User: The target is an antibiotic biosynthesis monooxygenase from the Terrabacteria group: MGFRRAPLNDLYTHGRWVVKEGAQEKLRAAWQEFAEWTSENVPGAIPGQARLLEDLDDPRVFYSFGPWESLEAIAAWRANPGFQERIGRIREVLDSVETHTLRTVVAR
The starting binder is a nanobody: QVQLVESGGGLVRTGGSLRLSCAASGSSFSLEDMKWYRQAPGLQREWIATISMIGKTEYASSVEGRFTGSRENEETVYLYLNNLEPEDTAVYYCEVFDPFFDKTYWGQGTQVTVSS

Folding the sequences together gives this model.
């Protein structure tokens, strides 16, 4: 069925992560553990589709996108003690982070 | 990192109405629950309303039915105060918790005074 498409994700959490000099591998590892924990422990996380992307123009910058079933799921994720534990460890390897909650307005 | 500014307070007669605003700003602010508290002189600060990140509202029993919260966007919420009574006289504060930094932010407050 070439004209049918999977339902599109509506909601994303997004981060722009700036790592301390030389901490790229530490971020990759910590973020992967965080994403695996999220998928296994937070209802409403959409498994297998979270991404951490490196900025090819700036080796200290990474972008993440994670799709979610609902705003309620995002709220529960942020309220989970496991979130605080893991974000705390990730912050140790960052110079800065910006976060956003996004809704799809165009999809193709 | 997050700044909250309340506005819209003032002097109003019993039975009157006001609209309070809370505007969030800052480089790290994202969509979160925003809460309203108030503090009358000599009393503890009391929670009165939550406007969740999804736009759902909850109220303390002391104000339910008279106060209505709404979210304009990710940065701004309102609290509509109706049928005000002298016991509603207080400084009204908004509050947000930032889970990425494990930190609670408060505004400076806006005074509501209800005269007999």
């Amino acid at each position: 069925m070439g004209f049918r498409r999977a339902p599109l994700n509506d909601l994303y959490t997004h981060g722009r992560w700036v790592v301390k000099e030389g901490a790229q591998e530490k971020l990759r590892a910590a973020w992967q553990e965080f994403a695996e924990w999220t998928s296994e422990n937070v209802p409403g996380a959409i498994p297998g589709q979270a991404r951490l992307l490196e900025d090819l123009d700036d080796p200290r910058v990474f972008y993440s996108f994670g799709p979610w079933e609902s705003l309620e799921a995002i709220a529960a994720w942020r309220a989970n003690p496991g979130f605080q534990e893991r974000i705390g460890r990730i912050r140790e390897v960052l110079d800065s982070v910006e976060t956003h909650t996004l809704r799809t307005v165009v999809a193709r | 990192q997050v700044q909250l500014v309340e506005s819209g307070g003032g002097l109003v007669r019993t039975g009157g109405s006001l609209r309070l605003s809370c505007a969030a700003s800052g480089s790290s602010f994202s969509l979160e629950d925003m809460k309203w508290y108030r503090q009358a002189p000599g009393l503890q600060r009391e929670w009165i309303a939550t406007i969740s990140m999804i736009g759902k509202t909850e109220y303390a029993s002391s104000v339910e039915g008279r106060f209505t919260g709404s979210r304009e966007n990710e940065e701004t919420v309102y609290l509509y105060l109706n049928n005000l009574e002298p016991e509603d006289t207080a400084v009204y504060y908004c509050e947000v918790f930032d889970p990425f930094f494990d930190k609670t932010y408060w505004g400076q407050g806006t005074q509501v005074t209800v005269s007999s």
Where do they meet?

Model: On a patch of target helices and strands. All structures and binding effects here are computed, not measured. Numbering is sequential along each chain, with no antibody scheme.

In the binder's CDR1 loop, E32 forms a salt bridge with target R78, while L31 hydrogen-bonds to that arginine through its backbone and rests on target T101. In CDR2, M53 lies against target I74 and A75, and I54 against target L71 and E72. CDR3 contributes P99, F100 and F101, which meet target R78, F83, Q84, I87, R91, V97 and T99.

User: Does F100T make the nanobody a weaker binder?

Model: Yes, it is predicted to be far weaker. Binder F100 nestles against target F83, I87 and T99, and its backbone hydrogen-bonds to target R91. The mutant has no reliable pose, probably because small, polar threonine cannot fill that largely hydrophobic space.

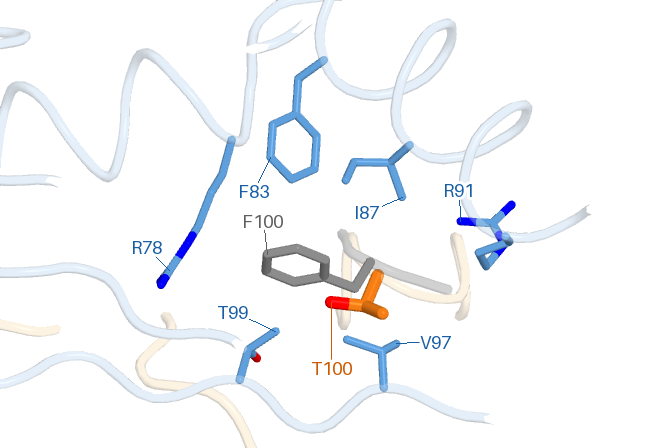
F100T overlaid on the earlier pose, with the old side chain gray, the new one orange, and target residues including F83, I87 and T99 blue. Here and below, any dashes link polar atoms that lie close in one sampled model; the description keeps to bonds found in a majority of the models.

User: Is S27K/I54K expected to enhance or reduce affinity?

Model: It is expected to reduce it greatly. Binder S27 only grazes target E98, while binder I54 sits against target L71 and E72. Losing isoleucine's hydrophobic fit may outweigh any attraction between the lysines and glutamates, but the mutant's placement is uncertain and neither mutation can be singled out.

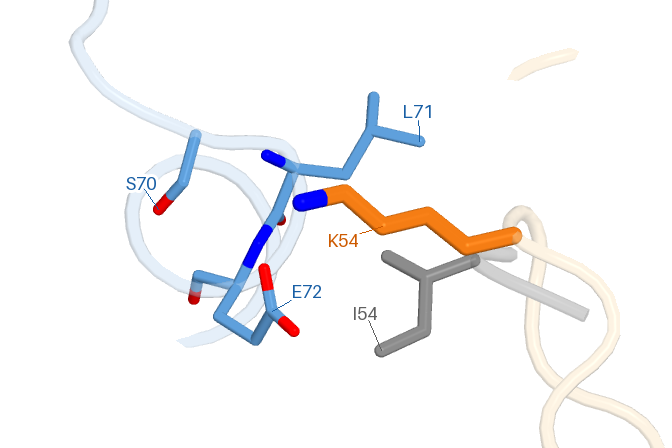
I54K overlaid on the earlier pose, near target S70, L71 and E72.

User: Is S30F neutral as far as binding goes?

Model: No, it is predicted to be detrimental. Binder S30 lightly touches target R78, T99 and H100, and with phenylalanine no dependable complex emerges. A bulky nonpolar ring may be a poor match for this polar spot.

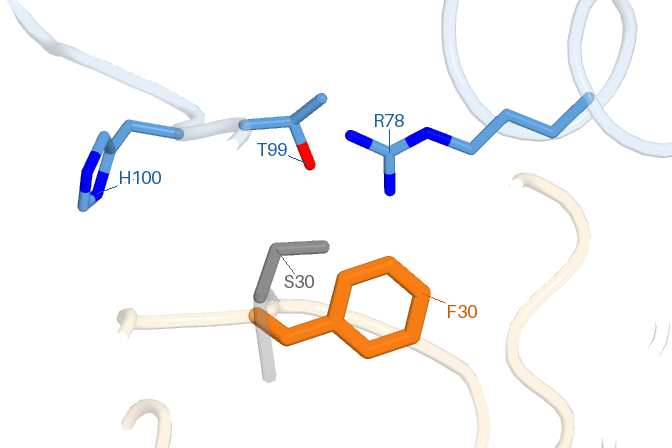
S30F beside target R78, T99 and H100.

User: Is binding better after P99N, or not?

Model: No, modelled binding is worse. Binder P99 leans on target R78, and its backbone hydrogen-bonds to target Q84. The asparagine mutant cannot be placed with confidence, perhaps because proline's rigidity helps shape CDR3.

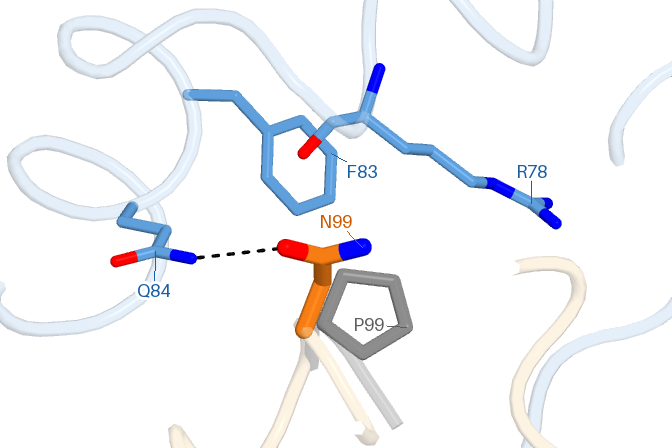
P99N with target R78, F83 and Q84.

User: Judge the S27A/F100I mutant: does binding drop?

Model: Yes, predicted binding drops sharply, and the pose becomes uncertain. Isoleucine is hydrophobic but may not reproduce the ring's broad fit against target F83 and I87. Since binder S27 makes so little contact, F100I is the likelier cause, though the pair does not prove it.

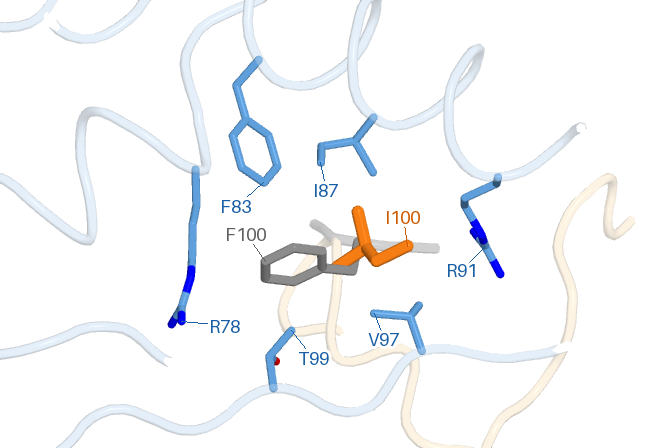
F100I among target F83, I87, R91 and T99.

User: Is F100Y tolerated without loss of affinity?

Model: No, much of the predicted affinity is lost, so the starting sequence remains the best design so far. Tyrosine keeps the ring that meets target F83, I87 and T99, yet yields no trustworthy pose. Its hydroxyl may lack room or a hydrogen-bond partner.

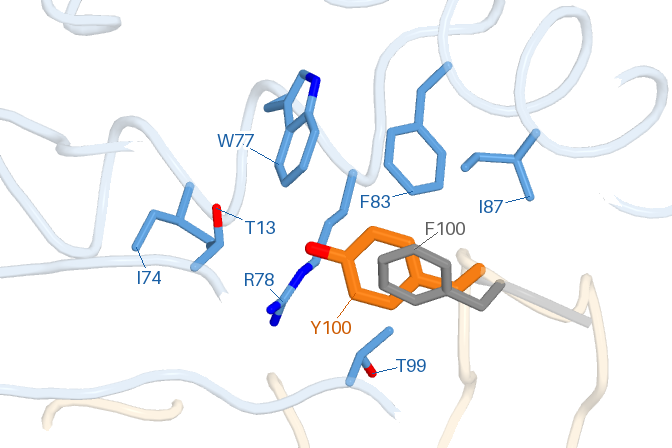
F100Y overlaid on the earlier pose, near target W77, F83, I87 and T99.

User: Does F101N weaken binding?

Model: No, it is predicted to strengthen it, and this mutant becomes the best design so far. Binder F101 lies against target R91 and V97, whereas asparagine hydrogen-bonds to the backbone of V97. A polar amide may suit that strand better than a ring does.

Neighbors adjust too. Binder P99 switches its backbone hydrogen bond from target Q84 to R91, binder F100 gains contact with target W77, and binder D102 settles against target R91.

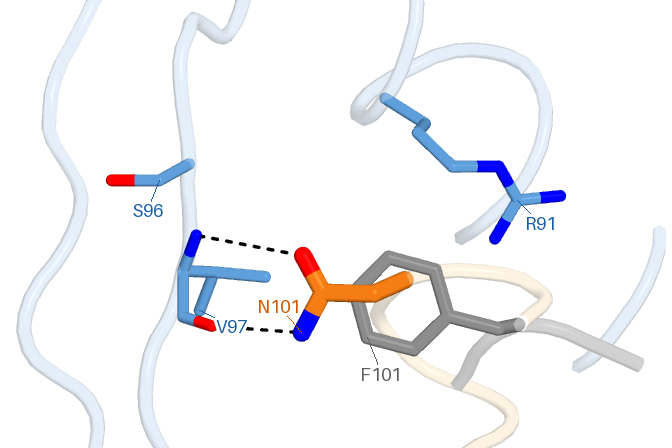
F101N beside target R91, S96 and V97.

User: Should S28G raise or lower affinity?

Model: It is expected to do neither, and is not kept. Binder S28 skims target E98 and T99, while glycine makes a backbone hydrogen bond to E98. Added flexibility might offset that bond.

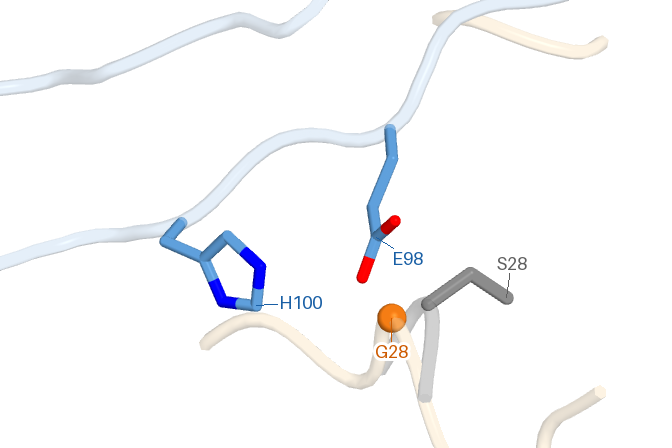
S28G with target E98 and H100.

User: Is F100P a neutral change?

Model: No, it is computed to be severely detrimental. In the best design so far, binder F100 is surrounded by target W17, W77, F83, I87 and T99. Proline removes the ring and constrains a backbone that bonds to target R91, either of which could explain the lack of a credible pose.

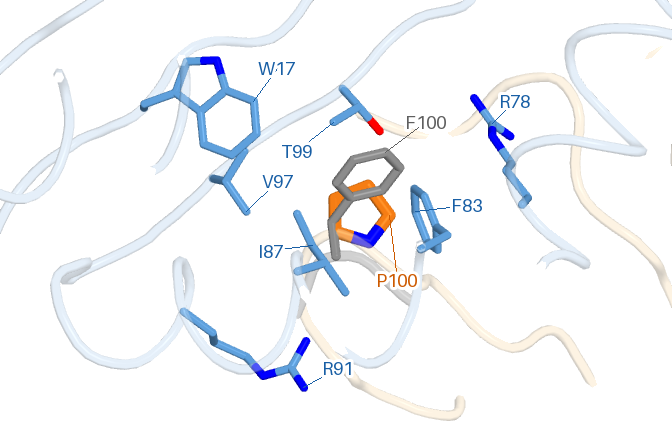
F100P overlaid on the earlier pose, near target W17, F83, I87 and R91.

User: Is binding better after S30D?

Model: Yes, predicted binding is far better, and S30D joins F101N in the best design so far. Where serine makes only glancing contact, aspartate forms a salt bridge with target R78. It also hydrogen-bonds to target T99 and T101, including the latter's backbone, and fits against target T99 and H100. Nearby, binder S27 gains a backbone hydrogen bond to target H100.

A compact carboxylate seems well matched to this cluster of positive charge and hydrogen-bond donors, which phenylalanine cannot satisfy in the same way.

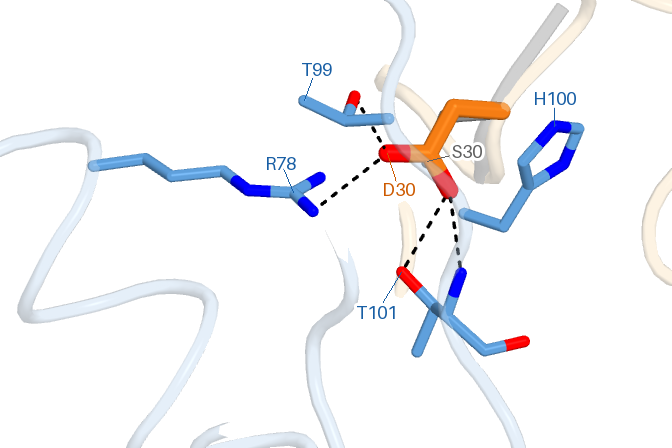
S30D among target R78, T99, H100 and T101.

User: Judge D102W: does binding fall?

Model: Yes, it falls steeply in the prediction. Binder D102 rests against target R91, and the mutant has no well-defined placement. Added bulk or the loss of negative charge near the arginine might matter in this background.

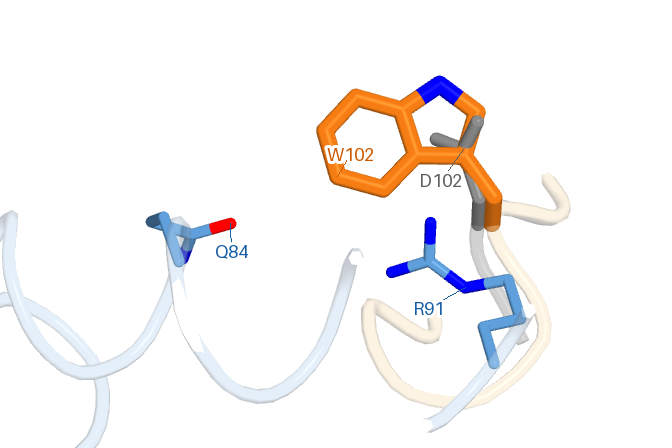
D102W overlaid on the earlier pose, beside target Q84 and R91.

User: Is F97Y tolerated?

Model: Yes, with predicted affinity about unchanged, though it is not carried forward. Neither ring at binder position 97, in CDR3, makes lasting contact with the target.

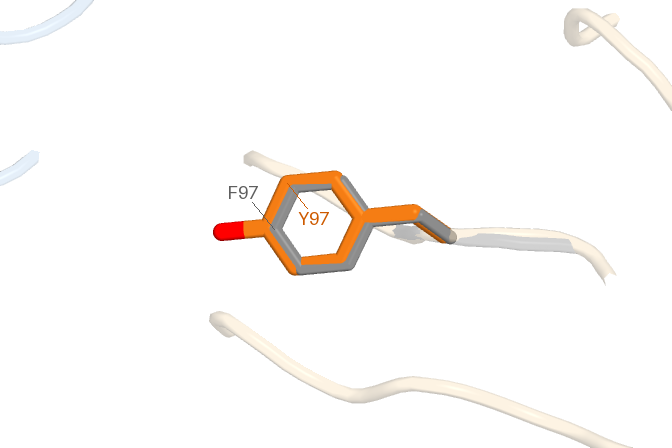
F97Y, with no target residue close enough to draw.

User: Does E32Q/D102W make a weaker binder?

Model: Yes, a far weaker one is predicted, with no reliable pose. The pair removes negative charges beside target R78 and R91, including binder E32's salt bridge. D102W alone is already very damaging, so this says little about E32Q.

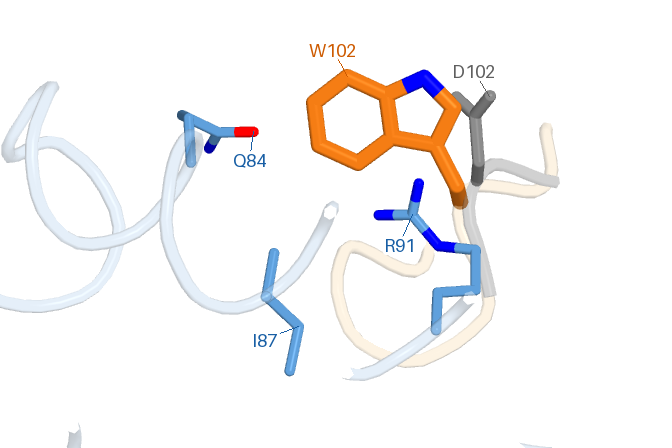
D102W from E32Q/D102W, with target Q84, I87 and R91.

User: Is F97Y/D102W expected to be affinity-enhancing or affinity-reducing?

Model: It is expected to be enhancing, and both mutations enter the best design so far. Where aspartate meets only target R91, binder W102 spreads across target Q84, G88 and R91. Glycine's lack of a side chain plausibly leaves room for the flat ring on this helix. Binder N101 also takes over from P99 in making a backbone hydrogen bond to target R91.

Separately, F97Y is neutral and D102W very harmful, so the gain needs both. Binder Y97 still has no stable target contact, and the contacts do not explain this dependence.

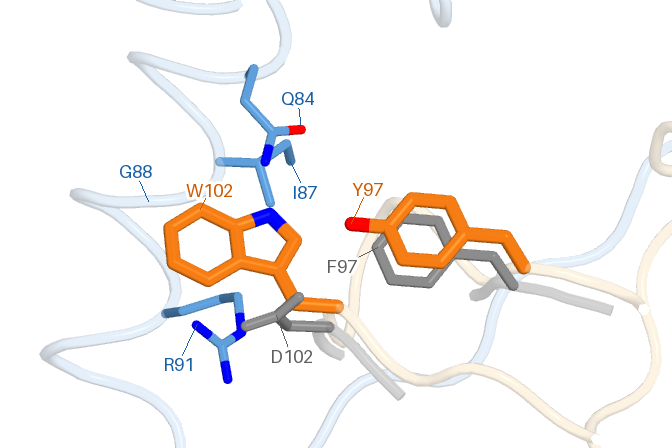
F97Y/D102W with target Q84, I87, G88 and R91.

User: Is E32Q neutral by itself?

Model: Yes, it is about neutral for predicted binding, and is not kept. Binder E32 lies along target R78 and forms a salt bridge, whereas glutamine hardly reaches it. The bridge may be dispensable because binder D30 also pairs with that arginine.

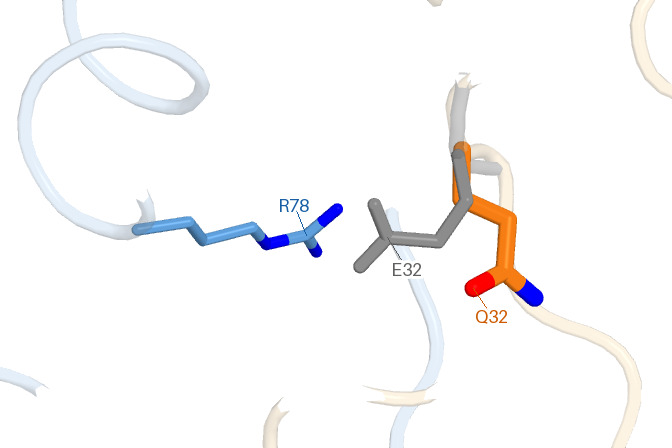
E32Q beside target R78.

User: Is binding better after S27G/Y97F, or not?

Model: No, it is modelled as far worse, with the pose unresolved. Glycine could loosen the loop where binder S27's backbone bonds to target H100. The reversion also restores the unfavorable pairing of binder F97 with W102, which makes it a strong suspect, although the two effects are not separated here.

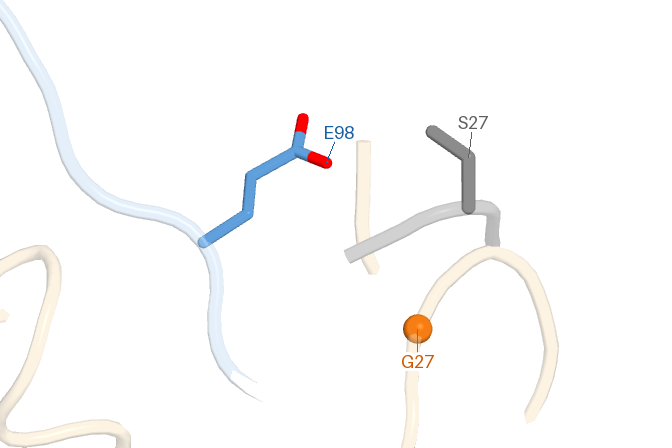
S27G overlaid on the earlier pose, near target E98.

User: Judge S28G in this background: does binding drop?

Model: No, predicted binding holds steady, and serine stays. Binder S28's packing against target E98 gives way to a backbone hydrogen bond. Binder S27 also gains a hydrogen bond to that glutamate, and binder P99 meets target R78, but these additions bring no clear benefit.

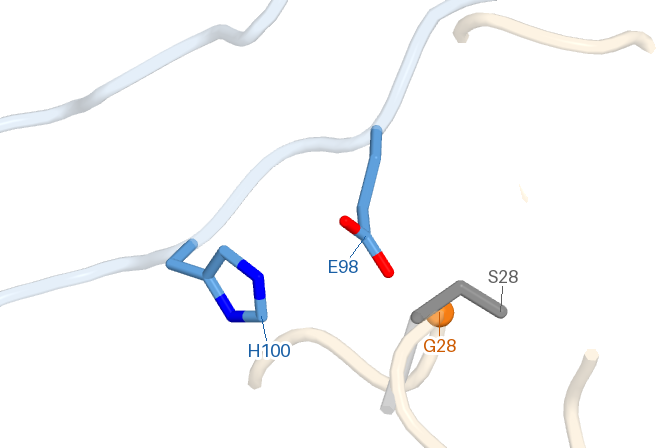
S28G beside target E98 and H100.

User: Which design is best overall?

Model: The S30D/F97Y/F101N/D102W mutant, which has a confidently modelled interface and is predicted to bind far better than the start: QVQLVESGGGLVRTGGSLRLSCAASGSSFDLEDMKWYRQAPGLQREWIATISMIGKTEYASSVEGRFTGSRENEETVYLYLNNLEPEDTAVYYCEVYDPFNWKTYWGQGTQVTVSS

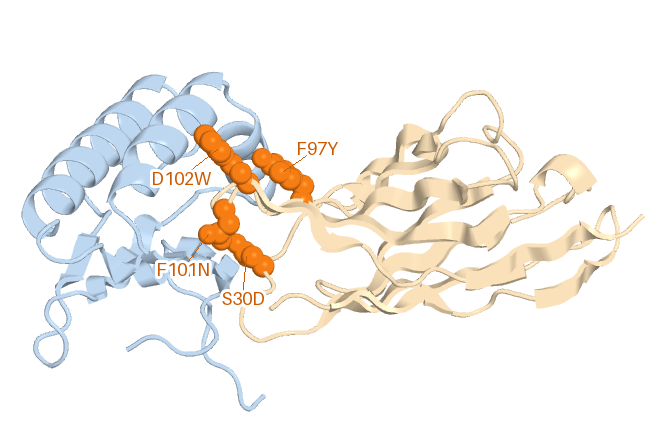
The final complex, with the target pale blue, the binder pale orange, and the side chains changed by S30D/F97Y/F101N/D102W as orange spheres.

User: What does this target want from a binder?

Model: The predictions favor a hydrophobic anchor with well-matched polar groups around it. Binder F100 fills the space lined by target W17, W77, F83 and I87. Aspartate at binder position 30 engages target R78, T99 and T101, and asparagine at binder position 101 bonds to the backbone of target V97. Binder W102 covers the helix around target G88, but helps only alongside binder Y97. Hydrophobic binder residues L31, M53 and I54 cover the helix around target L71 and A75, though none is varied alone.

The predictions disfavor threonine, isoleucine, proline and even tyrosine at binder position 100, along with S30F, P99N, the S27K/I54K pair, and W102 with F97. Binder positions 28 and 32 look more forgiving, accepting glycine and glutamine respectively with little predicted change.